Researcher: The target is a DUF222 domain-containing protein from Geodermatophilaceae, possibly a single domain of it: MTTLPADLLPEIDRRITAAHSALGTARTGFTEYPTGEALTECETAEATLNELLELRFALTRGVGGAHSRALARARAA

The starting nanobody, numbered sequentially along its chain, is: QVQLQESGGGLVQAGGSLRLSCKASGIISDDDMLTWYRQAPGKERELVALIIPGDLTATVDSVKGRFTISRDNVQNTVYLEMNNLKPEDTAVYYCNALIESTGRSYWGQGTQVTVSS

Modelled complex:
């Protein structure tokens, strides 16, 4: 990916931010009501975030270390 | 819920072309992110191409200039046009849709593409 449309990474990053927020919401929900359904929401939200992070890394091939920082933030949450 | 079904795979000689289709059971909107991945035997799944709002697209370097992703929201279908196919393109190809309104992603079952030398 030597040339990307100027708006592509900003749009991907918006979706990563939204997915990270959704994971936090799901984890709060599981903490308050630890049901099987709440656990599934956490797992789904985490999978979506990880898919987006892997996709971003593939698009940038690791340039700038964004993948590592995004993963660190996801794990800290 | 969205169900995705890939089709259009098959056996083709090197240098040939295929067009993959991925039909969705639910409505695909301009706001959704649509992606093609592939997985060769013994390898991890890898990104091939994506299309996001504004018809912004990208392809990985290994297929750049040969593969084109597009979509038809009337038909609820995403396509992967594959030209100048090489044996190293042999893989199962999967489509993925991330639905903006729910934040949920869905995967198809995959379609086999085999490129003979």
């Amino acid at each position: 990916m030597t040339t990307l449309p100027a708006d592509l990474l900003p749009e991907i990053d918006r979706r990563i931010t939204a997915a990270h927020s959704a994971l936090g919401t799901a984890r709060t929900g599981f903490t308050e009501y630890p049901t099987g359904e709440a656990l599934t929401e956490c797992e789904t939200a985490e999978a979506t975030l990880n898919e987006l992070l892997e996709l971003r890394f593939a698009l940038t091939r690791g340039v700038g270390g964004a993948h590592s920082r995004a993963l660190a933030r996801a794990r800290a949450a | 819920q969205v169900q995705l079904q890939e089709s259009g795979g098959g056996l083709v000689q090197a240098g040939g072309s295929l067009r993959l289709s991925c039909k969705a059971s639910g409505i695909i909107s301009d706001d959704d992110m649509l992606t093609w991945y592939r997985q060769a035997p013994g390898k991890e799944r890898e990104l091939v191409a994506l299309i996001i709002p504004g018809d912004l697209t990208a392809t990985v370097d290994s297929v750049k200039g040969r593969f084109t992703i597009s979509r038809d929201n009337v038909q609820n279908t995403v396509y992967l046009e594959m030209n100048n196919l090489k044996p190293e393109d042999t893989a199962v190809y999967y489509c993925n849709a991330l639905i903006e309104s729910t934040g949920r992603s869905y995967w198809g079952q995959g379609t086999q593409v085999t490129v003979s030398s």

Modeller: Every structure and outcome here is a computed prediction, not an experimental measurement.

Researcher: In the binder's CDR1, D31 hydrogen-bonds through its backbone to target R15, and T35 grazes target L55. Would swapping the starting design for the D31S/T35D variant improve our hit?

Modeller: No, it is a large predicted setback, with no reliable bound arrangement. A charge beside hydrophobic L55 may be costly, but the two replacements cannot be judged separately. The starting design remains the incumbent.

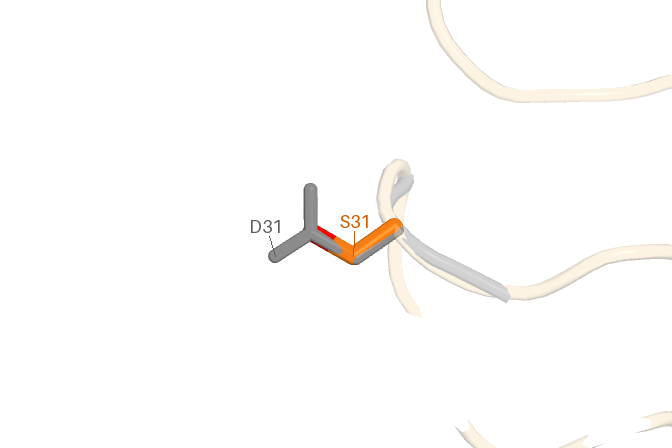
D31S overlaid on the earlier pose, with no target residue near enough to draw; close-ups show old side chains gray, new ones orange and target residues blue. Each close-up shows one of several predicted models, with close polar atoms joined by dashes; the text follows the consensus of the predictions, so the two can differ.

Researcher: A58 in CDR2 rests against target M1. Is binding preserved, improved or reduced following A58L?

Modeller: Sharply reduced, in the prediction, and the binder finds no convincing placement. Leucine may be too bulky for the way this particular design sits, so A58 stays.

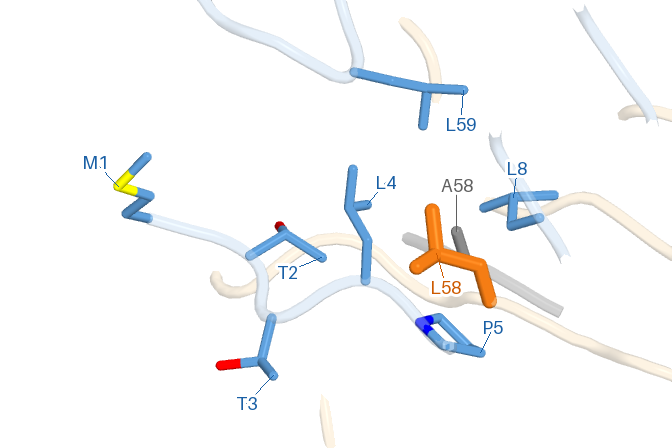
A58L with target M1, L4, L8 and L59.

Researcher: S105 in CDR3 hydrogen-bonds to target E51. How would binding shift if the binder took on S105D?

Modeller: It would likely weaken greatly, and no dependable complex emerges. Aspartate probably puts a repelling negative charge where the serine hydroxyl meets E51.

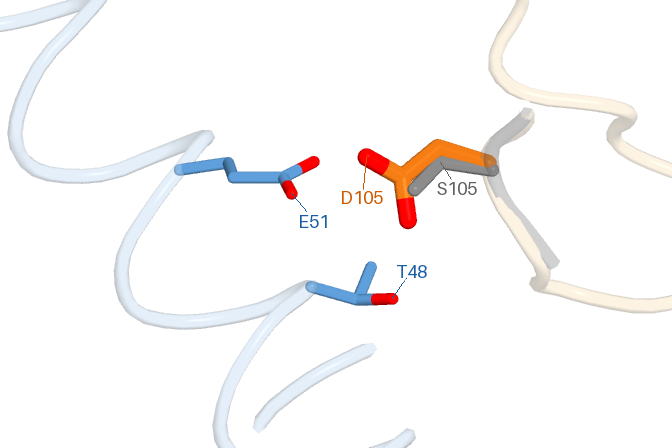
S105D overlaid on the earlier pose, with target T48 and E51.

Researcher: T59 in CDR2 brushes target M1, and R104 in CDR3 forms a salt bridge with target E41. Would T59F/R104Y tighten or loosen the grip?

Modeller: Neither, likely. F59 has no lasting target contact, while Y104 hydrogen-bonds to E41 and lies against T44 and A45. Binder M33 also reaches target L55. The added packing may offset the lost salt bridge. Neither replacement is kept.

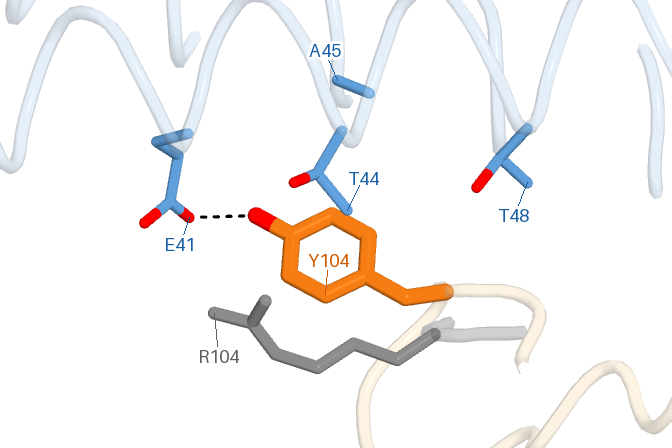
R104Y with target E41, T44, A45 and T48.

Researcher: L98 in CDR3 packs against target L52. Would replacing the incumbent with the L98N variant give a better hit?

Modeller: Yes, a predicted improvement, and it becomes the incumbent. N98 hydrogen-bonds to target R15 through both backbone and side chain. Binder M33 trades target L52 for I12 and L55, and binder L50 gains L8, though binder E100 loses a salt bridge to R14. The amide plausibly anchors R15 while nearby hydrophobic residues repack.

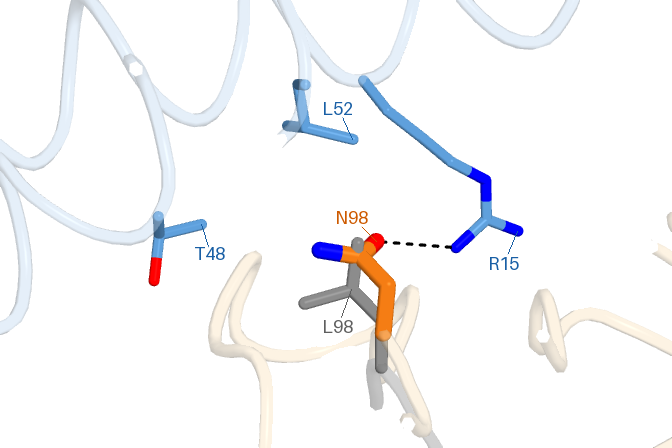
L98N with target R15, T48 and L52.

Researcher: P53 in CDR2 sits against target E11. Does P53L preserve, improve or reduce binding?

Modeller: The prediction is reduced binding, so proline stays. L53 only skims E11, and binder I52 leaves target L8 and picks up R15. Proline's rigid ring may hold the loop in a shape that suits this helix.

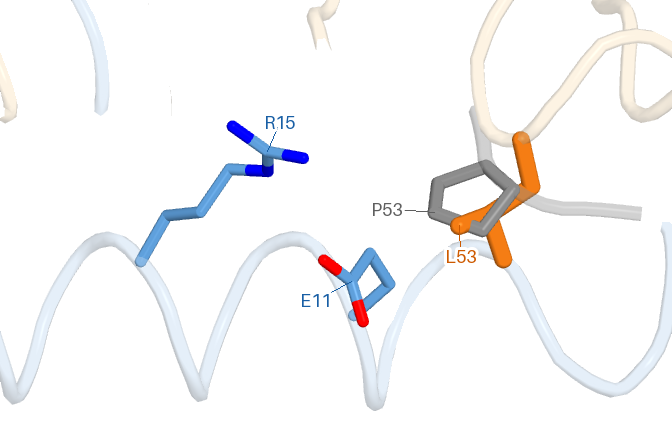
P53L with target E11 and R15.

Researcher: D31 still has its backbone bond to target R15, and T57 in CDR2 lightly touches target T3 and L8. How would binding shift with D31Q/T57Y?

Modeller: It would probably not shift. Q31 keeps the bond. Y57 lies against M1 and T2 and makes backbone hydrogen bonds with T3, which binder L56 now also touches. The target's N-terminal tail may be too mobile to reward these contacts. The incumbent stands.

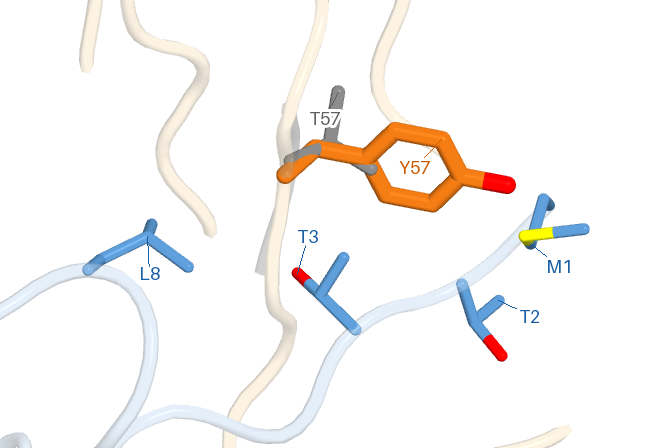
T57Y with target M1, T2, T3 and L8.

Researcher: In the incumbent, S105 rests on target T48. Would S105T tighten or loosen the hold?

Modeller: Probably neither, so it is not adopted. T105 stays against T48 and hydrogen-bonds to both T48 and E51, while binder M33 loses target I12. Threonine offers much the same hydroxyl chemistry as serine, which may explain the tie.

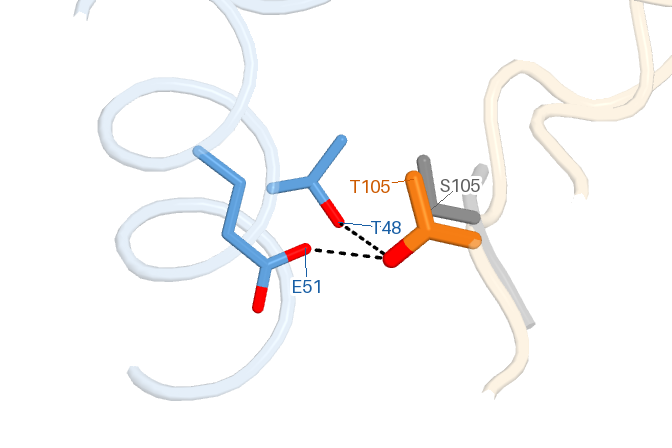
S105T with target T48 and E51.

Researcher: N98 holds target R15 by backbone and side-chain hydrogen bonds. Would the N98D variant improve on the incumbent?

Modeller: No, the model predicts a severe setback and cannot place the binder with confidence. Aspartate looks like a natural partner for arginine, but this site also borders target L52. Partly burying a charge there may cost more than the pairing returns.

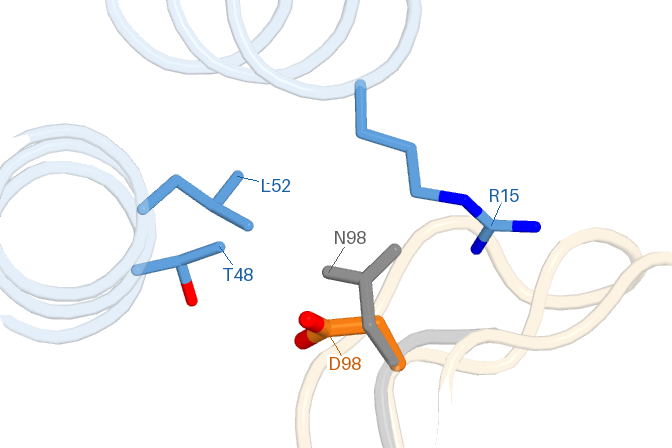
N98D overlaid on the earlier pose, with target R15, T48 and L52.

Researcher: Back at S105, which lies against target T48, is binding preserved, improved or reduced following S105N?

Modeller: Improved, as modelled, and the incumbent now carries L98N/S105N. N105 packs against T48, bonds to it through the binder backbone and hydrogen-bonds to E51. Its neutral amide may span these residues with better geometry than a hydroxyl, although the contacts differ little from threonine's.

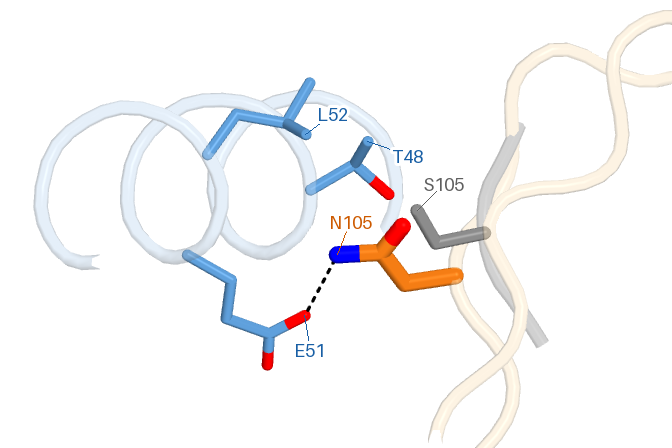
S105N with target T48, E51 and L52.

Researcher: D31 meets target R15 through its backbone. What would happen to binding if the binder took on D31E?

Modeller: No real shift is expected, and D31 stays. E31 makes the same backbone bond, and its longer side chain finds no salt bridge.

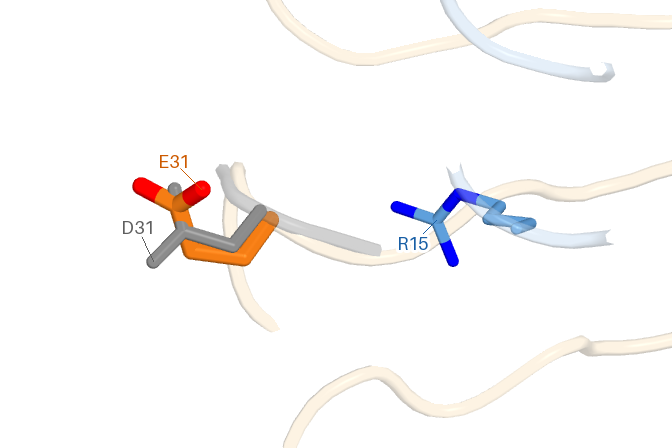
D31E with target R15.

Researcher: Would D31L, which removes the charge at that same R15 contact, tighten or loosen the grip?

Modeller: Neither, by the prediction, so the incumbent is unchanged. L31 also keeps the bond. Acidic and hydrophobic residues serve equally, suggesting that the main chain does the work here.

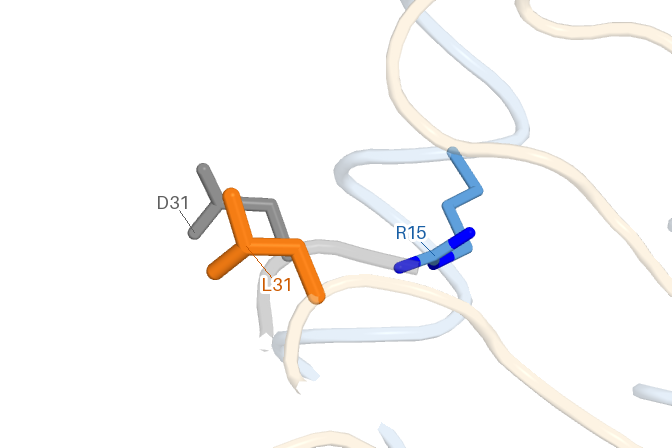
D31L with target R15.

Researcher: L50 in CDR2 packs against target L8, L55 and L59. E100 in CDR3 lies near the like-charged target E11 and, in this incumbent, forms salt bridges with R14 and R15. Would moving to L50D/E100Q improve our hit?

Modeller: No, it is a major predicted setback, leaving no trustworthy pose. A carboxylate among three leucines is the likelier culprit, but Q100 also gives up the salt bridges, and neither replacement is isolated.

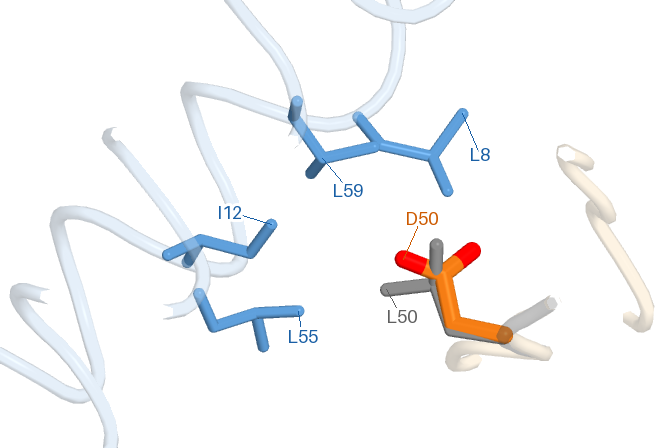
L50D overlaid on the earlier pose, with target L8, I12, L55 and L59.

Researcher: T57 just reaches target T3 and L8. Is binding preserved, improved or reduced after T57I?

Modeller: Preserved, in the model, and T57 stays. I57 makes the same faint contacts, although binder L56 settles against L8. Position 57 seems too peripheral for added hydrophobicity to help.

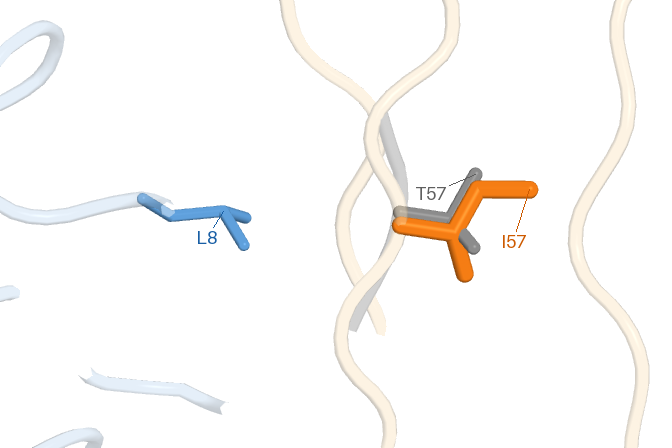
T57I with target L8.

Researcher: N98 has its hydrogen bonds to target R15. How would binding respond to N98Y?

Modeller: It would likely weaken, so asparagine is retained. Y98 packs against R15, T48 and L52 but makes neither bond, and binder P53 moves from target E11 to R15. Bulk apparently does not substitute for a compact, neutral hydrogen-bonding group.

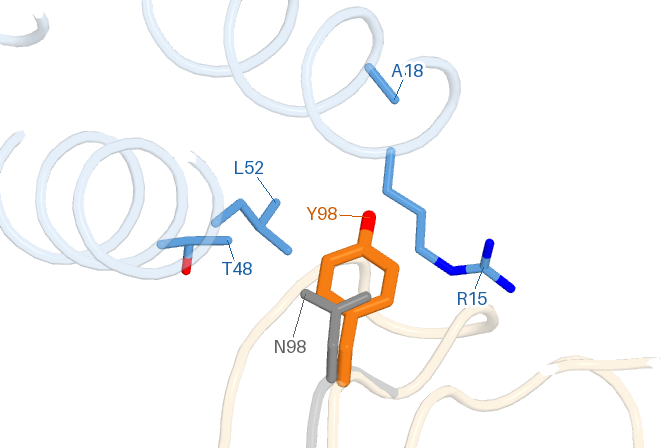
N98Y with target R15, A18, T48 and L52.

Researcher: N105 sits on target T48 and hydrogen-bonds to T48 and E51. Would N105K tighten or loosen the hold?

Modeller: It is predicted to loosen it drastically, with no credible complex. Lysine could in principle pair with E51, but it may be too long for this spot. With aspartate also faring badly here, the position seems to prefer small, uncharged polar residues.

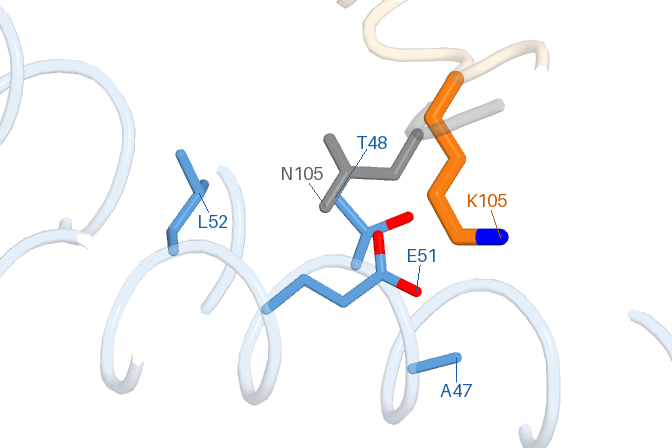
N105K overlaid on the earlier pose, with target A47, T48, E51 and L52.

Researcher: In the incumbent's CDR2, L56 grazes target L8 and A58 packs against it. Would the L56I/A58L variant make a better hit?

Modeller: Yes, a predicted improvement, and both replacements join the incumbent. I56 rests on target P5 and D7, L58 packs against L4, L8 and L59, and binder D61 gains a hydrogen bond to T2. The pair probably fills out the hydrophobic patch.

A58L alone does badly in the starting design, where A58 touches M1 rather than L8. The difference could come from L56I, from the two CDR3 asparagines, or from both.

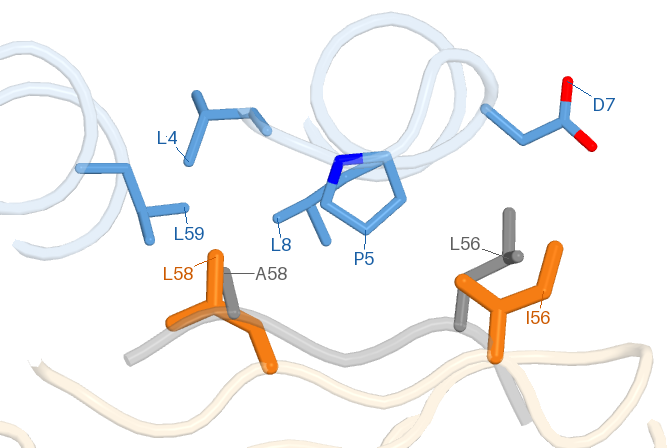
L56I/A58L with target L4, P5, D7, L8 and L59.

Researcher: D31 retains its backbone bond to target R15 in this new incumbent. Is binding now preserved, improved or reduced following D31E?

Modeller: Preserved, according to the prediction, so it is not carried forward. E31 keeps the bond, binder R45 gains a salt bridge to target E54, and binder L58 loses target L4. The side chain at 31 again seems to matter little.

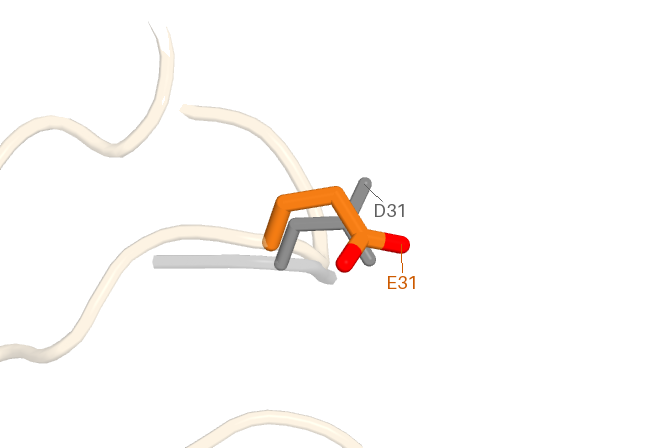
D31E, with no target residue near enough to draw.

Researcher: Which design comes out best overall?

Modeller: The one carrying L56I/A58L/L98N/S105N. It has a confidently modelled interface and is predicted to bind far better than the start: QVQLQESGGGLVQAGGSLRLSCKASGIISDDDMLTWYRQAPGKERELVALIIPGDITLTVDSVKGRFTISRDNVQNTVYLEMNNLKPEDTAVYYCNANIESTGRNYWGQGTQVTVSS

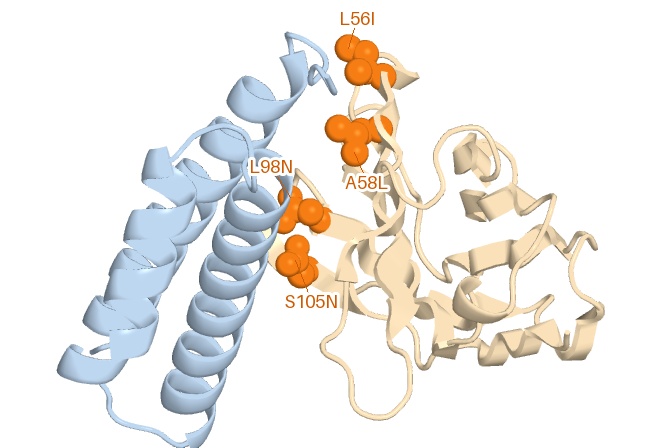
The whole final complex, with the target pale blue, the binder pale orange and side chains that differ from the start as orange spheres.

Researcher: What does this target want from a binder?

Modeller: The predictions favor hydrophobic coverage of target L4, L8, I12, L55 and L59, supplied by binder M33, L47, L50, I52 and L58. Beside these, I56 covers target P5 and D7, and proline at 53 sits against target E11. Leucine at 58 is favored only in the company of the other retained replacements.

They also favor neutral amides in CDR3: N98 for target R15, and N105 for target T48 and E51. Binder W107 adds a hydrogen bond and packing at E51, R104 pairs with target E41, and D61 bonds to target T2. Position 31 contributes its backbone and accepts varied side chains, while larger residues at 57 bring no predicted gain.

The predictions argue against aspartate or tyrosine at 98, aspartate or lysine at 105, and leucine at 53, even where a charge looks complementary. Acidic residues at 35 and 50, facing the target's leucines, also look best avoided, though that evidence comes only from paired replacements.